The target was YdhR, a bacterial monooxygenase. Its binding site consisted mainly of two helical stretches and their adjoining loops.

Target sequence: MSVILQFDFELPPEVLGDALTASAQDLAKSITQEPGFIAKIWTENLQTGDAGGLYLFEDEASALKYAEMHSVRAVQMGGVNPRFKIYTVNKTLSGITSGDKFTRILAE

Starting minibinder, 81 residues: SERRRIIRRFRRLRRRLPPRTLRFLRWLVRFMAATSGDPEVRRRVEAALDSGDNMPVAAFEAFGSAERRRRLADLLEALLD

Folding the sequences together gives this model.
Amino acid sequence: MSVILQFDFELPPEVLGDALTASAQDLAKSITQEPGFIAKIWTENLQTGDAGGLYLFEDEASALKYAEMHSVRAVQMGGVNPRFKIYTVNKTLSGITSGDKFTRILAE
Amino acid sequence: SERRRIIRRFRRLRRRLPPRTLRFLRWLVRFMAATSGDPEVRRRVEAALDSGDNMPVAAFEAFGSAERRRRLADLLEALLD
Repeated sequence: MSVILQFDFELPPEVLGDALTASAQDLAKSITQEPGFIAKIWTENLQTGDAGGLYLFEDEASALKYAEMHSVRAVQMGGVNPRFKIYTVNKTLSGITSGDKFTRILAE
Repeated sequence: SERRRIIRRFRRLRRRLPPRTLRFLRWLVRFMAATSGDPEVRRRVEAALDSGDNMPVAAFEAFGSAERRRRLADLLEALLD
């Protein structure tokens, strides 16, 4: 059963936004090759330095294995306070609230 | 050698970089090393930084191809013009 991994950490705010976009192209490509990976929405808060994303993985085991590795890598990348949670999706409620429209932001 | 030539170019540029730019570059070399997929690259980059903040060597190791190194040097020179 597919799961959502919410993975967050903190970077200096000045390395987010355009700087992160320019620096993380190869990282983004490598993430698409992780076992069980389906998708990621990259999220950031330019005021606080929070960085990370919402991942979709094929199963909890794949999500957990990635999250444990990435917790180490996030620190090696200069991040602090790596943290994650793994969720299943309430499909009925998500359907009522148009959950499939989350990706419309990518077209804007 | 090509290694020595590239590192010398990076060394000349390092001396001209503003503190904020140098701080960002230090982050960038660590980021590239950590995401390279090769723990030896990370080890070499961290060793260079721990040994007197040797940014020219760290940048050489972190940008793992002649093309990437050339592009970095060209970018830094353009920023200083």

All structures and binding outcomes described here were computed, and none was measured.

At the start, binder helix 2 laid Phe24, Trp27, Phe31, Ala34 and Thr35 against a largely nonpolar target surface that included Val15, Leu20, Leu27 and Met77. Binder Arg42 touched target Gln76, and Arg68, on helix 5, formed a salt bridge with target Asp26. Each design was compared with the parent sequence, the best found up to that point.

## Design 1

A34V+R71N ranked far worse than the starting sequence and was dropped. Binder Ala34 had rested against target Gln76 and Met77, while Arg71 on helix 5 had no consistent partner. The variant could not be placed reliably, so contacts did not explain the loss.

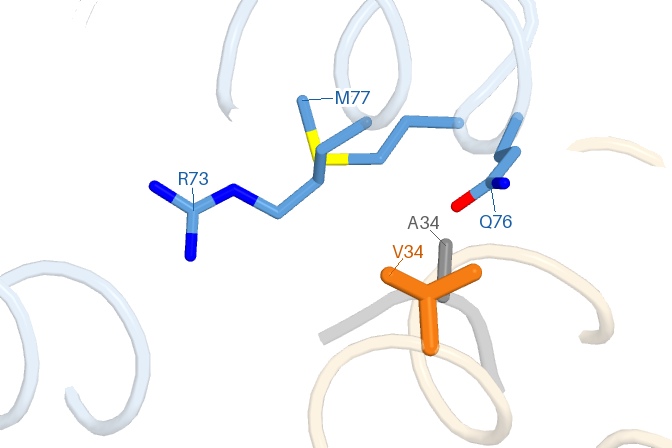
A34V near target Arg73, Gln76 and Met77, with the old side chain gray, the new one orange and target residues blue. Here and below, any dashes link polar atoms that lie close in one sampled model; the description keeps to bonds found in a majority of the models.

## Design 2

F24L+W27K+L28P+R30N was strongly disfavored by the calculation, and no dependable complex emerged. Binder Phe24 and Trp27 had both covered target Val15, and Trp27 had hydrogen-bonded to the backbone of target Met77. A charge on this nonpolar patch, or a proline within helix 2, could have been responsible.

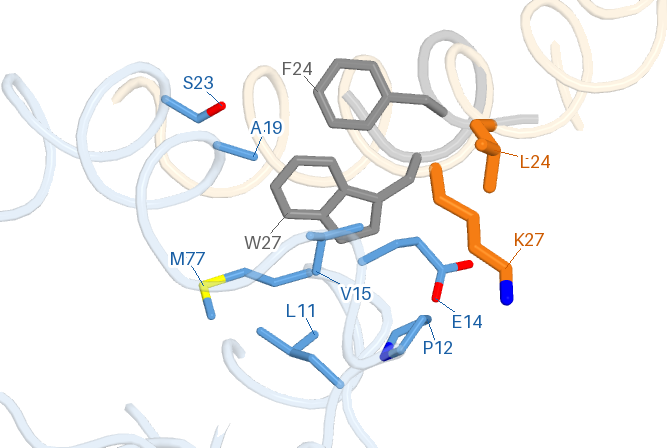
W27K and F24L, overlaid on the earlier pose, near target Val15, Ala19, Ser23 and Met77.

## Design 3

L13G+F24A+W27F+L72F ranked better and became the parent sequence. The binder shifted, setting Phe27 against target Leu11, Pro12, Val15, Met77 and Gly78, while its shortened residue 24 only grazed the surface. Binder Leu28 and Met32 gained packing, Ala34 and Arg42 lost theirs, and positions 13 and 72 made no lasting contact. Smaller side chains at 24 and 27 may have let helix 2 settle differently, though no edit was isolated.

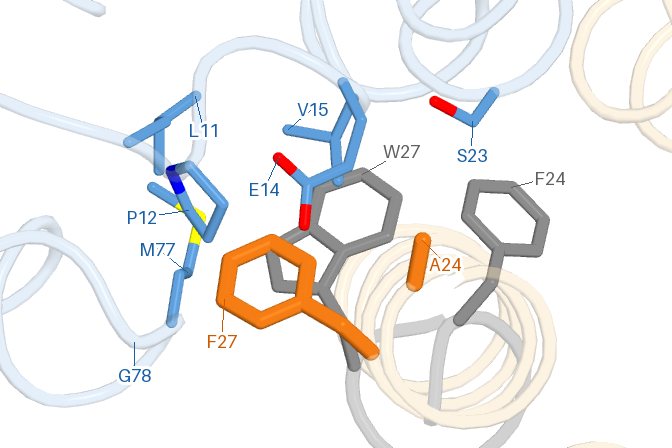
W27F and F24A with target Leu11, Pro12, Glu14, Val15, Met77 and Gly78.

## Design 4

The calculation favored E67I+L75V, and both edits were carried forward. On binder helix 5, position 75 moved from target Ala19 to Ala22 and Ser23, while position 67 gave up a salt bridge with target Lys29. The compact valine perhaps fitted these small residues well enough to outweigh that loss.

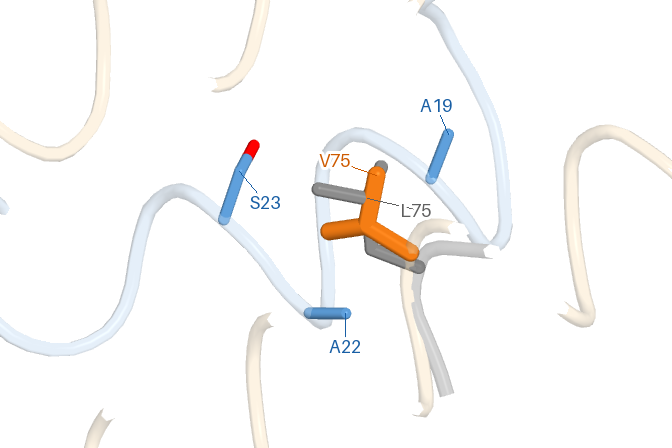
L75V beside target Ala19, Ala22 and Ser23.

## Design 5

S36N+V75L ranked far worse. Binder Leu75 returned to target Ala19, now joined by Leu79, and left target Ala22 and Ser23. Binder position 36 only brushed target Asp26 either way. This again suggested a preference for valine at 75, although S36N could have contributed.

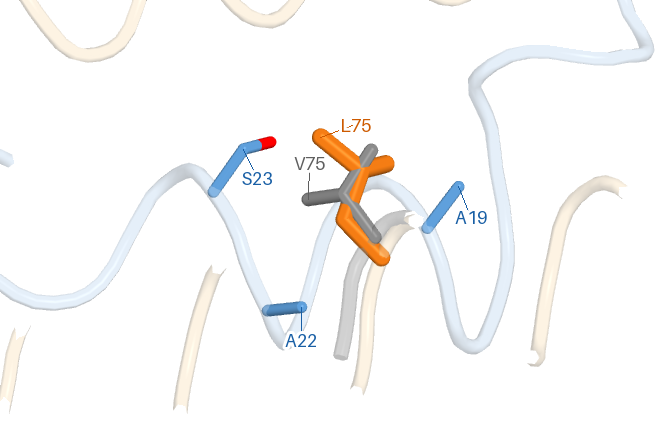
V75L beside target Ala19, Ala22 and Ser23.

## Design 6

F27L+A78Y was heavily disfavored, leaving the binder's placement uncertain. Its Phe27 had covered target Leu11, Pro12, Val15 and Gly78, and its Ala78 had sat against target Asp18 and Ala19. Losing the flat ring, or forcing tyrosine into an alanine's space, might have spoiled the fit.

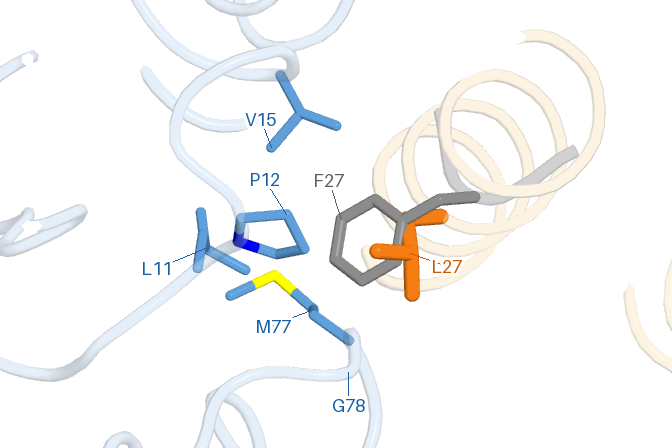
F27L among target Leu11, Pro12, Val15 and Gly78.

## Design 7

With F27M+R71I, the binder ranked far worse. Its Met27 still reached target Pro12 and Gly78 but lost Leu11 and Val15. Binder Arg71 had lain along target Gln25 and paired with Asp26, albeit near the like-charged Lys29, whereas Ile71 merely skimmed target Ala22 and Ser23. Both helices lost contacts, so either edit could have mattered.

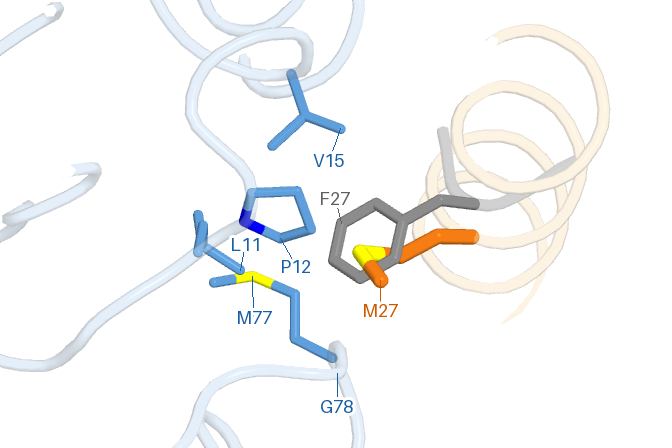
F27M among target Leu11, Pro12, Val15 and Gly78.

## Design 8

The calculation strongly disfavored S36K+R71F and gave no trustworthy arrangement. Binder Ser36 had been marginal, while Arg71 had faced target Gln25, Asp26 and Lys29. A phenyl ring plausibly suited that polar patch poorly, but its effect could not be separated from the added lysine's.

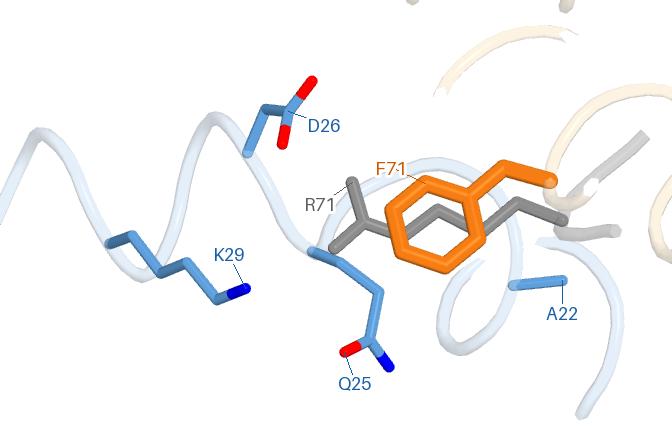
R71F near target Ala22, Gln25, Asp26 and Lys29.

## Design 9

F27H+F31D+T35Y+L79W ranked far worse, without a reliable binding geometry. Binder Phe31 had nestled among target Leu20, Ser23, Ala24 and Met77, flanked by Phe27 and Thr35, while Leu79 was peripheral. Burying aspartate in that nonpolar center was probably costly, though the other edits also changed polarity or bulk.

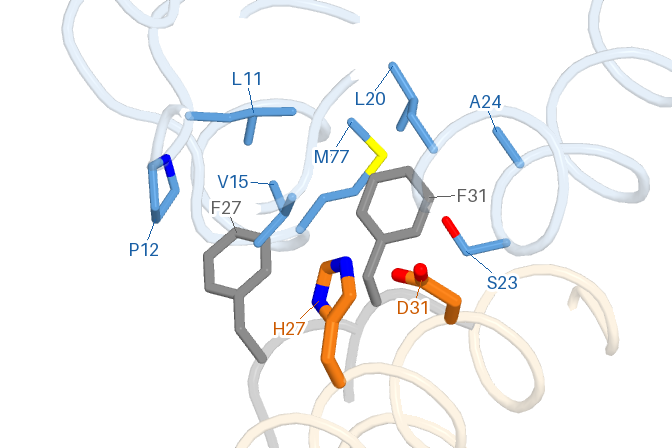
F27H and F31D, overlaid on the earlier pose, near target Leu11, Val15, Leu20 and Met77.

## Design 10

R3E+R68Q+R69Q+D74R left the ranking essentially unchanged, so the parent sequence stayed. Binder Gln68 replaced the salt bridge to target Asp26 with a hydrogen bond. Positions 3 and 69 had no regular partner, and 74 still hardly met target Ala22. A neutral hydrogen-bond donor seemed adequate at 68 in this combination.

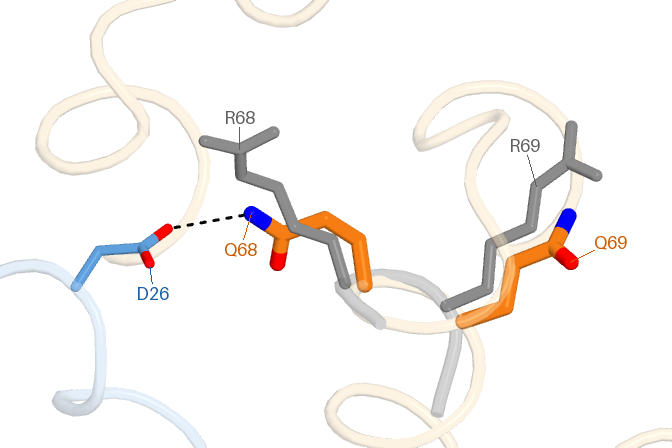
R68Q and R69Q with target Asp26.

## Design 11

A34V alone was favored and joined the parent sequence. Binder Ala34 had lost touch with the target when the pose shifted, and the larger valine reached target Gln76 and Met77, apparently filling a gap. Binder Leu79 also settled onto target Ala19. The same edit had accompanied a large loss in Design 1, with a different background and companion edit.

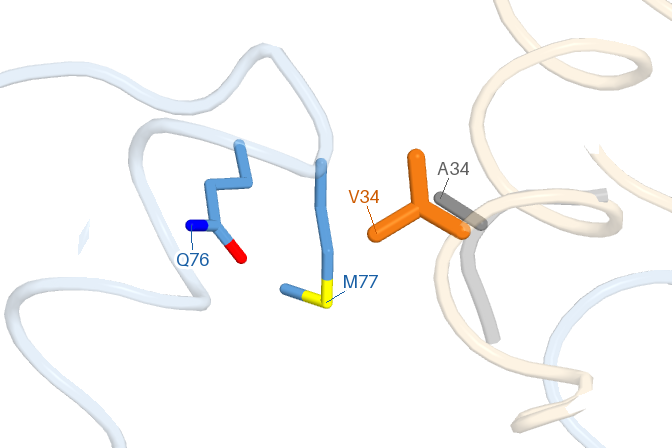
A34V beside target Gln76 and Met77.

## Design 12

L28D+R71K ranked far worse, and no convincing complex was predicted. Binder Leu28 had covered target Val15, Ala19 and Ser23, and Arg71 had leaned on target Gln25. Aspartate on a mostly nonpolar surface seemed the likelier cause, since lysine preserved arginine's charge.

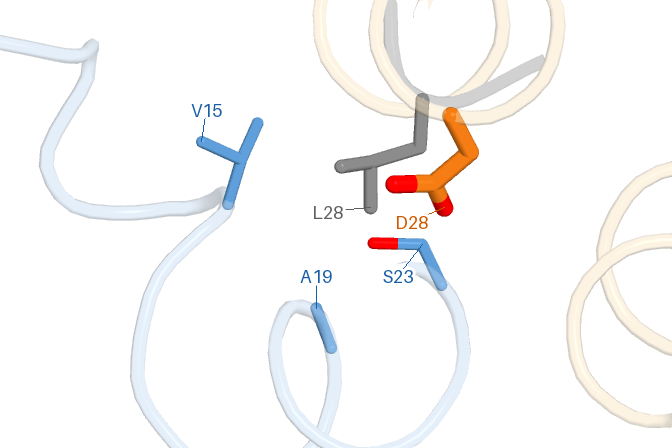
L28D near target Val15, Ala19 and Ser23.

## Design 13

A24L+L28R+R71K+V75I was strongly disfavored. In a shifted pose, binder Arg28 left target Val15 and Ala19 to hydrogen-bond with Ser23 and the Ala22 backbone. Binder Leu24 met target Glu14 and Val15, while binder Lys71 and Arg23 paired with target Asp26 and Glu14, respectively. However, the binder's residue 75 disengaged, and its Met32, Thr35 and Arg68 lost contacts. The new polar bonds apparently did not repay the disturbed packing.

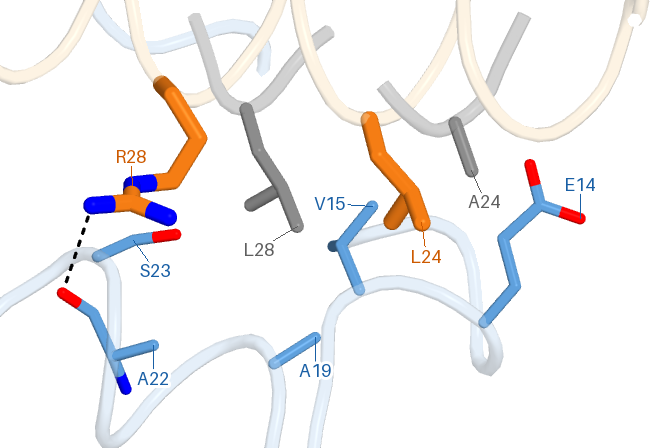
L28R and A24L with target Glu14, Val15, Ala19, Ala22 and Ser23.

## Design 14

T35I ranked worse. Binder Ile35 kept target Leu27 but exchanged Met77 for Asp26. Binder Arg71 displaced Arg68 as that aspartate's partner, coming near target Lys29, and binder Leu28 lost target Ser23. A larger nonpolar group at the edge of the charged patch may have unsettled its neighbors.

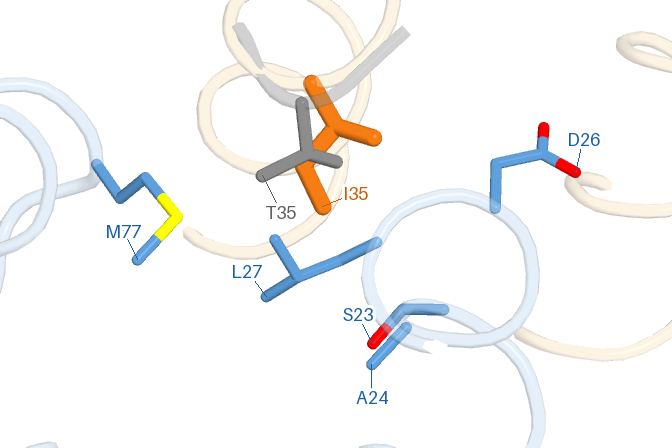
T35I near target Asp26, Leu27 and Met77.

## Design 15

R3E+R71N ranked better, and both edits were kept. Binder Asn71 lay against target Gln25 as arginine had, and loop position 3 remained without a stable contact, so the contacts did not explain the gain. Less positive charge near target Lys29 was one possibility.

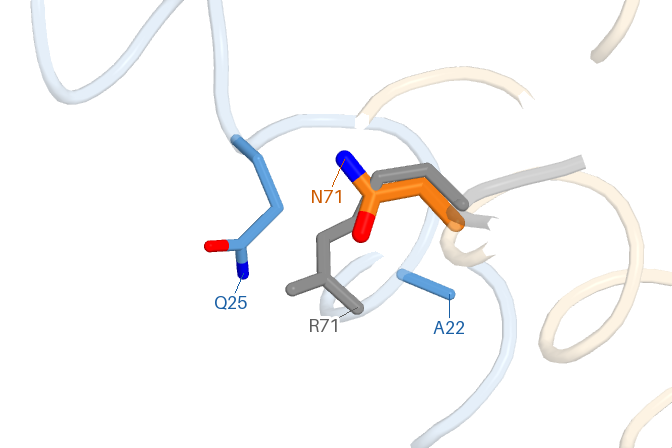
R71N beside target Ala22 and Gln25.

## Design 16

R68N+L79N was heavily disfavored, and the binder's position was unresolved. Its Arg68 had paired with target Asp26, and its Leu79 had covered target Ala19. Asparagine may have been too short for the first role, which glutamine had managed, or too polar for the second.

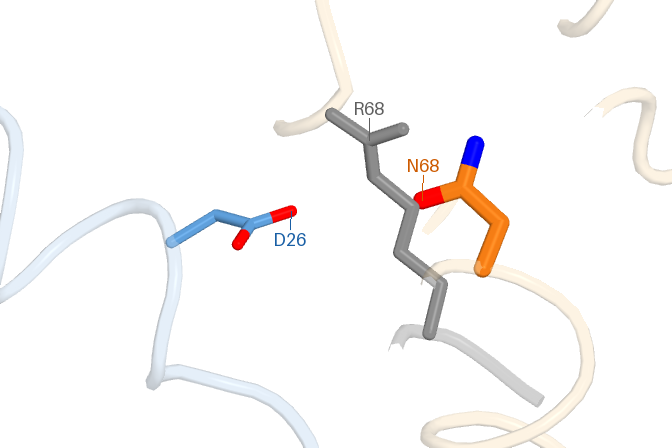
R68N with target Asp26.

## Design 17

The calculation favored I67E, which entered the parent sequence. Binder Ile67 had made no persistent contact, whereas glutamate restored the salt bridge to target Lys29. This reversal suggested that Design 4 had improved through L75V and despite E67I.

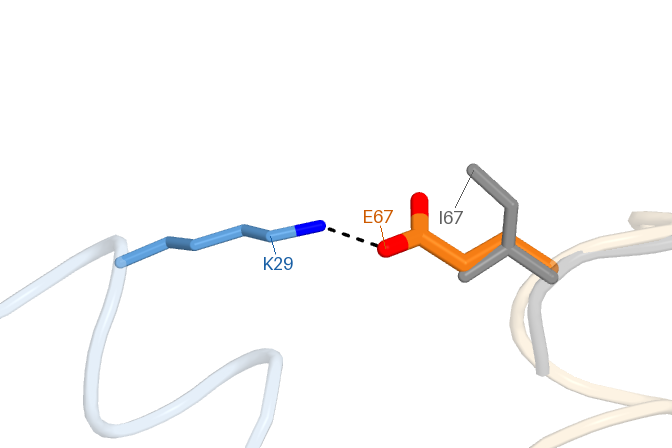
I67E with target Lys29.

## Design 18

F27Y+L28R+D74L+L79F ranked far worse and yielded no credible pose. Binder Phe27, Leu28 and Leu79 had covered the nonpolar surface around target Val15 and Ala19, while Asp74 scarcely reached target Ala22. Adding a hydroxyl and a charge there may have hurt, but the edits could not be judged separately.

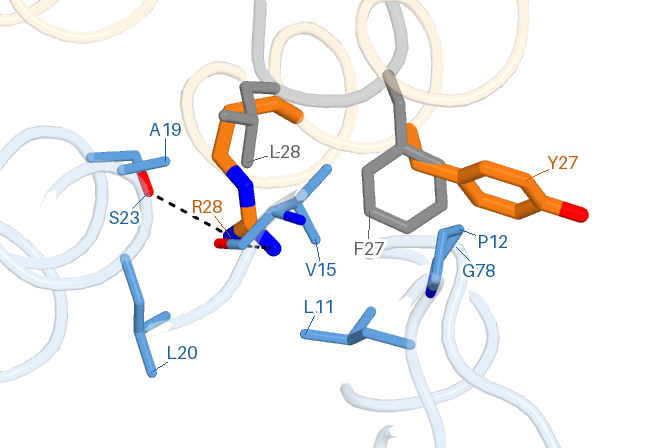
F27Y and L28R near target Leu11, Pro12, Val15, Ala19 and Ser23.

## What the predictions favored

Design 17 was the best overall and ranked far better than the start. It carried R3E+L13G+F24A+W27F+A34V+R71N+L72F+L75V, and its interface was predicted with confidence.

Final sequence: SEERRIIRRFRRGRRRLPPRTLRALRFLVRFMAVTSGDPEVRRRVEAALDSGDNMPVAAFEAFGSAERRRNFADVLEALLD

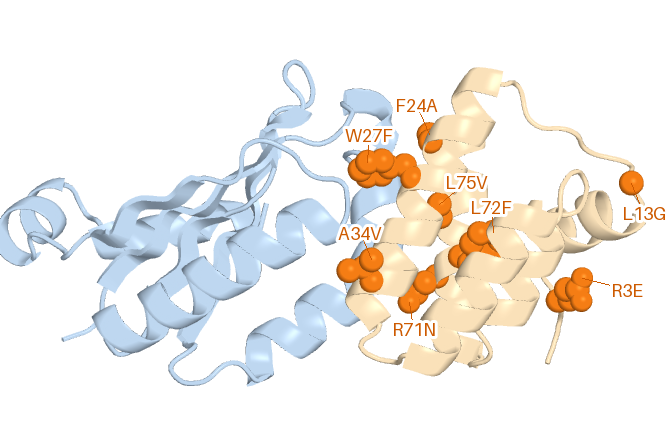
The final complex, with the target pale blue, the binder pale orange and side chains that differ from the start as orange spheres.

The predictions favored a largely nonpolar face on binder helix 2: phenylalanine at 27 against target Leu11, Pro12 and Val15, leucine at 28 over Val15 and Ala19, and phenylalanine at 31 between Leu20 and Met77. Binder Met32 covered target Ser23, while the small, branched Val34 and Thr35 met target Met77.

On helix 5, they favored compact Val75 and Ala78, with Leu79, over target Ala19, Ala22 and Ser23. The polar edge was best matched by glutamate at 67 for target Lys29, a long hydrogen-bond donor at 68 for Asp26, and asparagine at 71 beside Gln25.

The calculations argued against isoleucine at 35. They also disfavored designs that replaced Phe27, put charge at 28 or 31, introduced proline into helix 2, made 71 hydrophobic or enlarged 75 or 78, although those warnings all came from combined edits.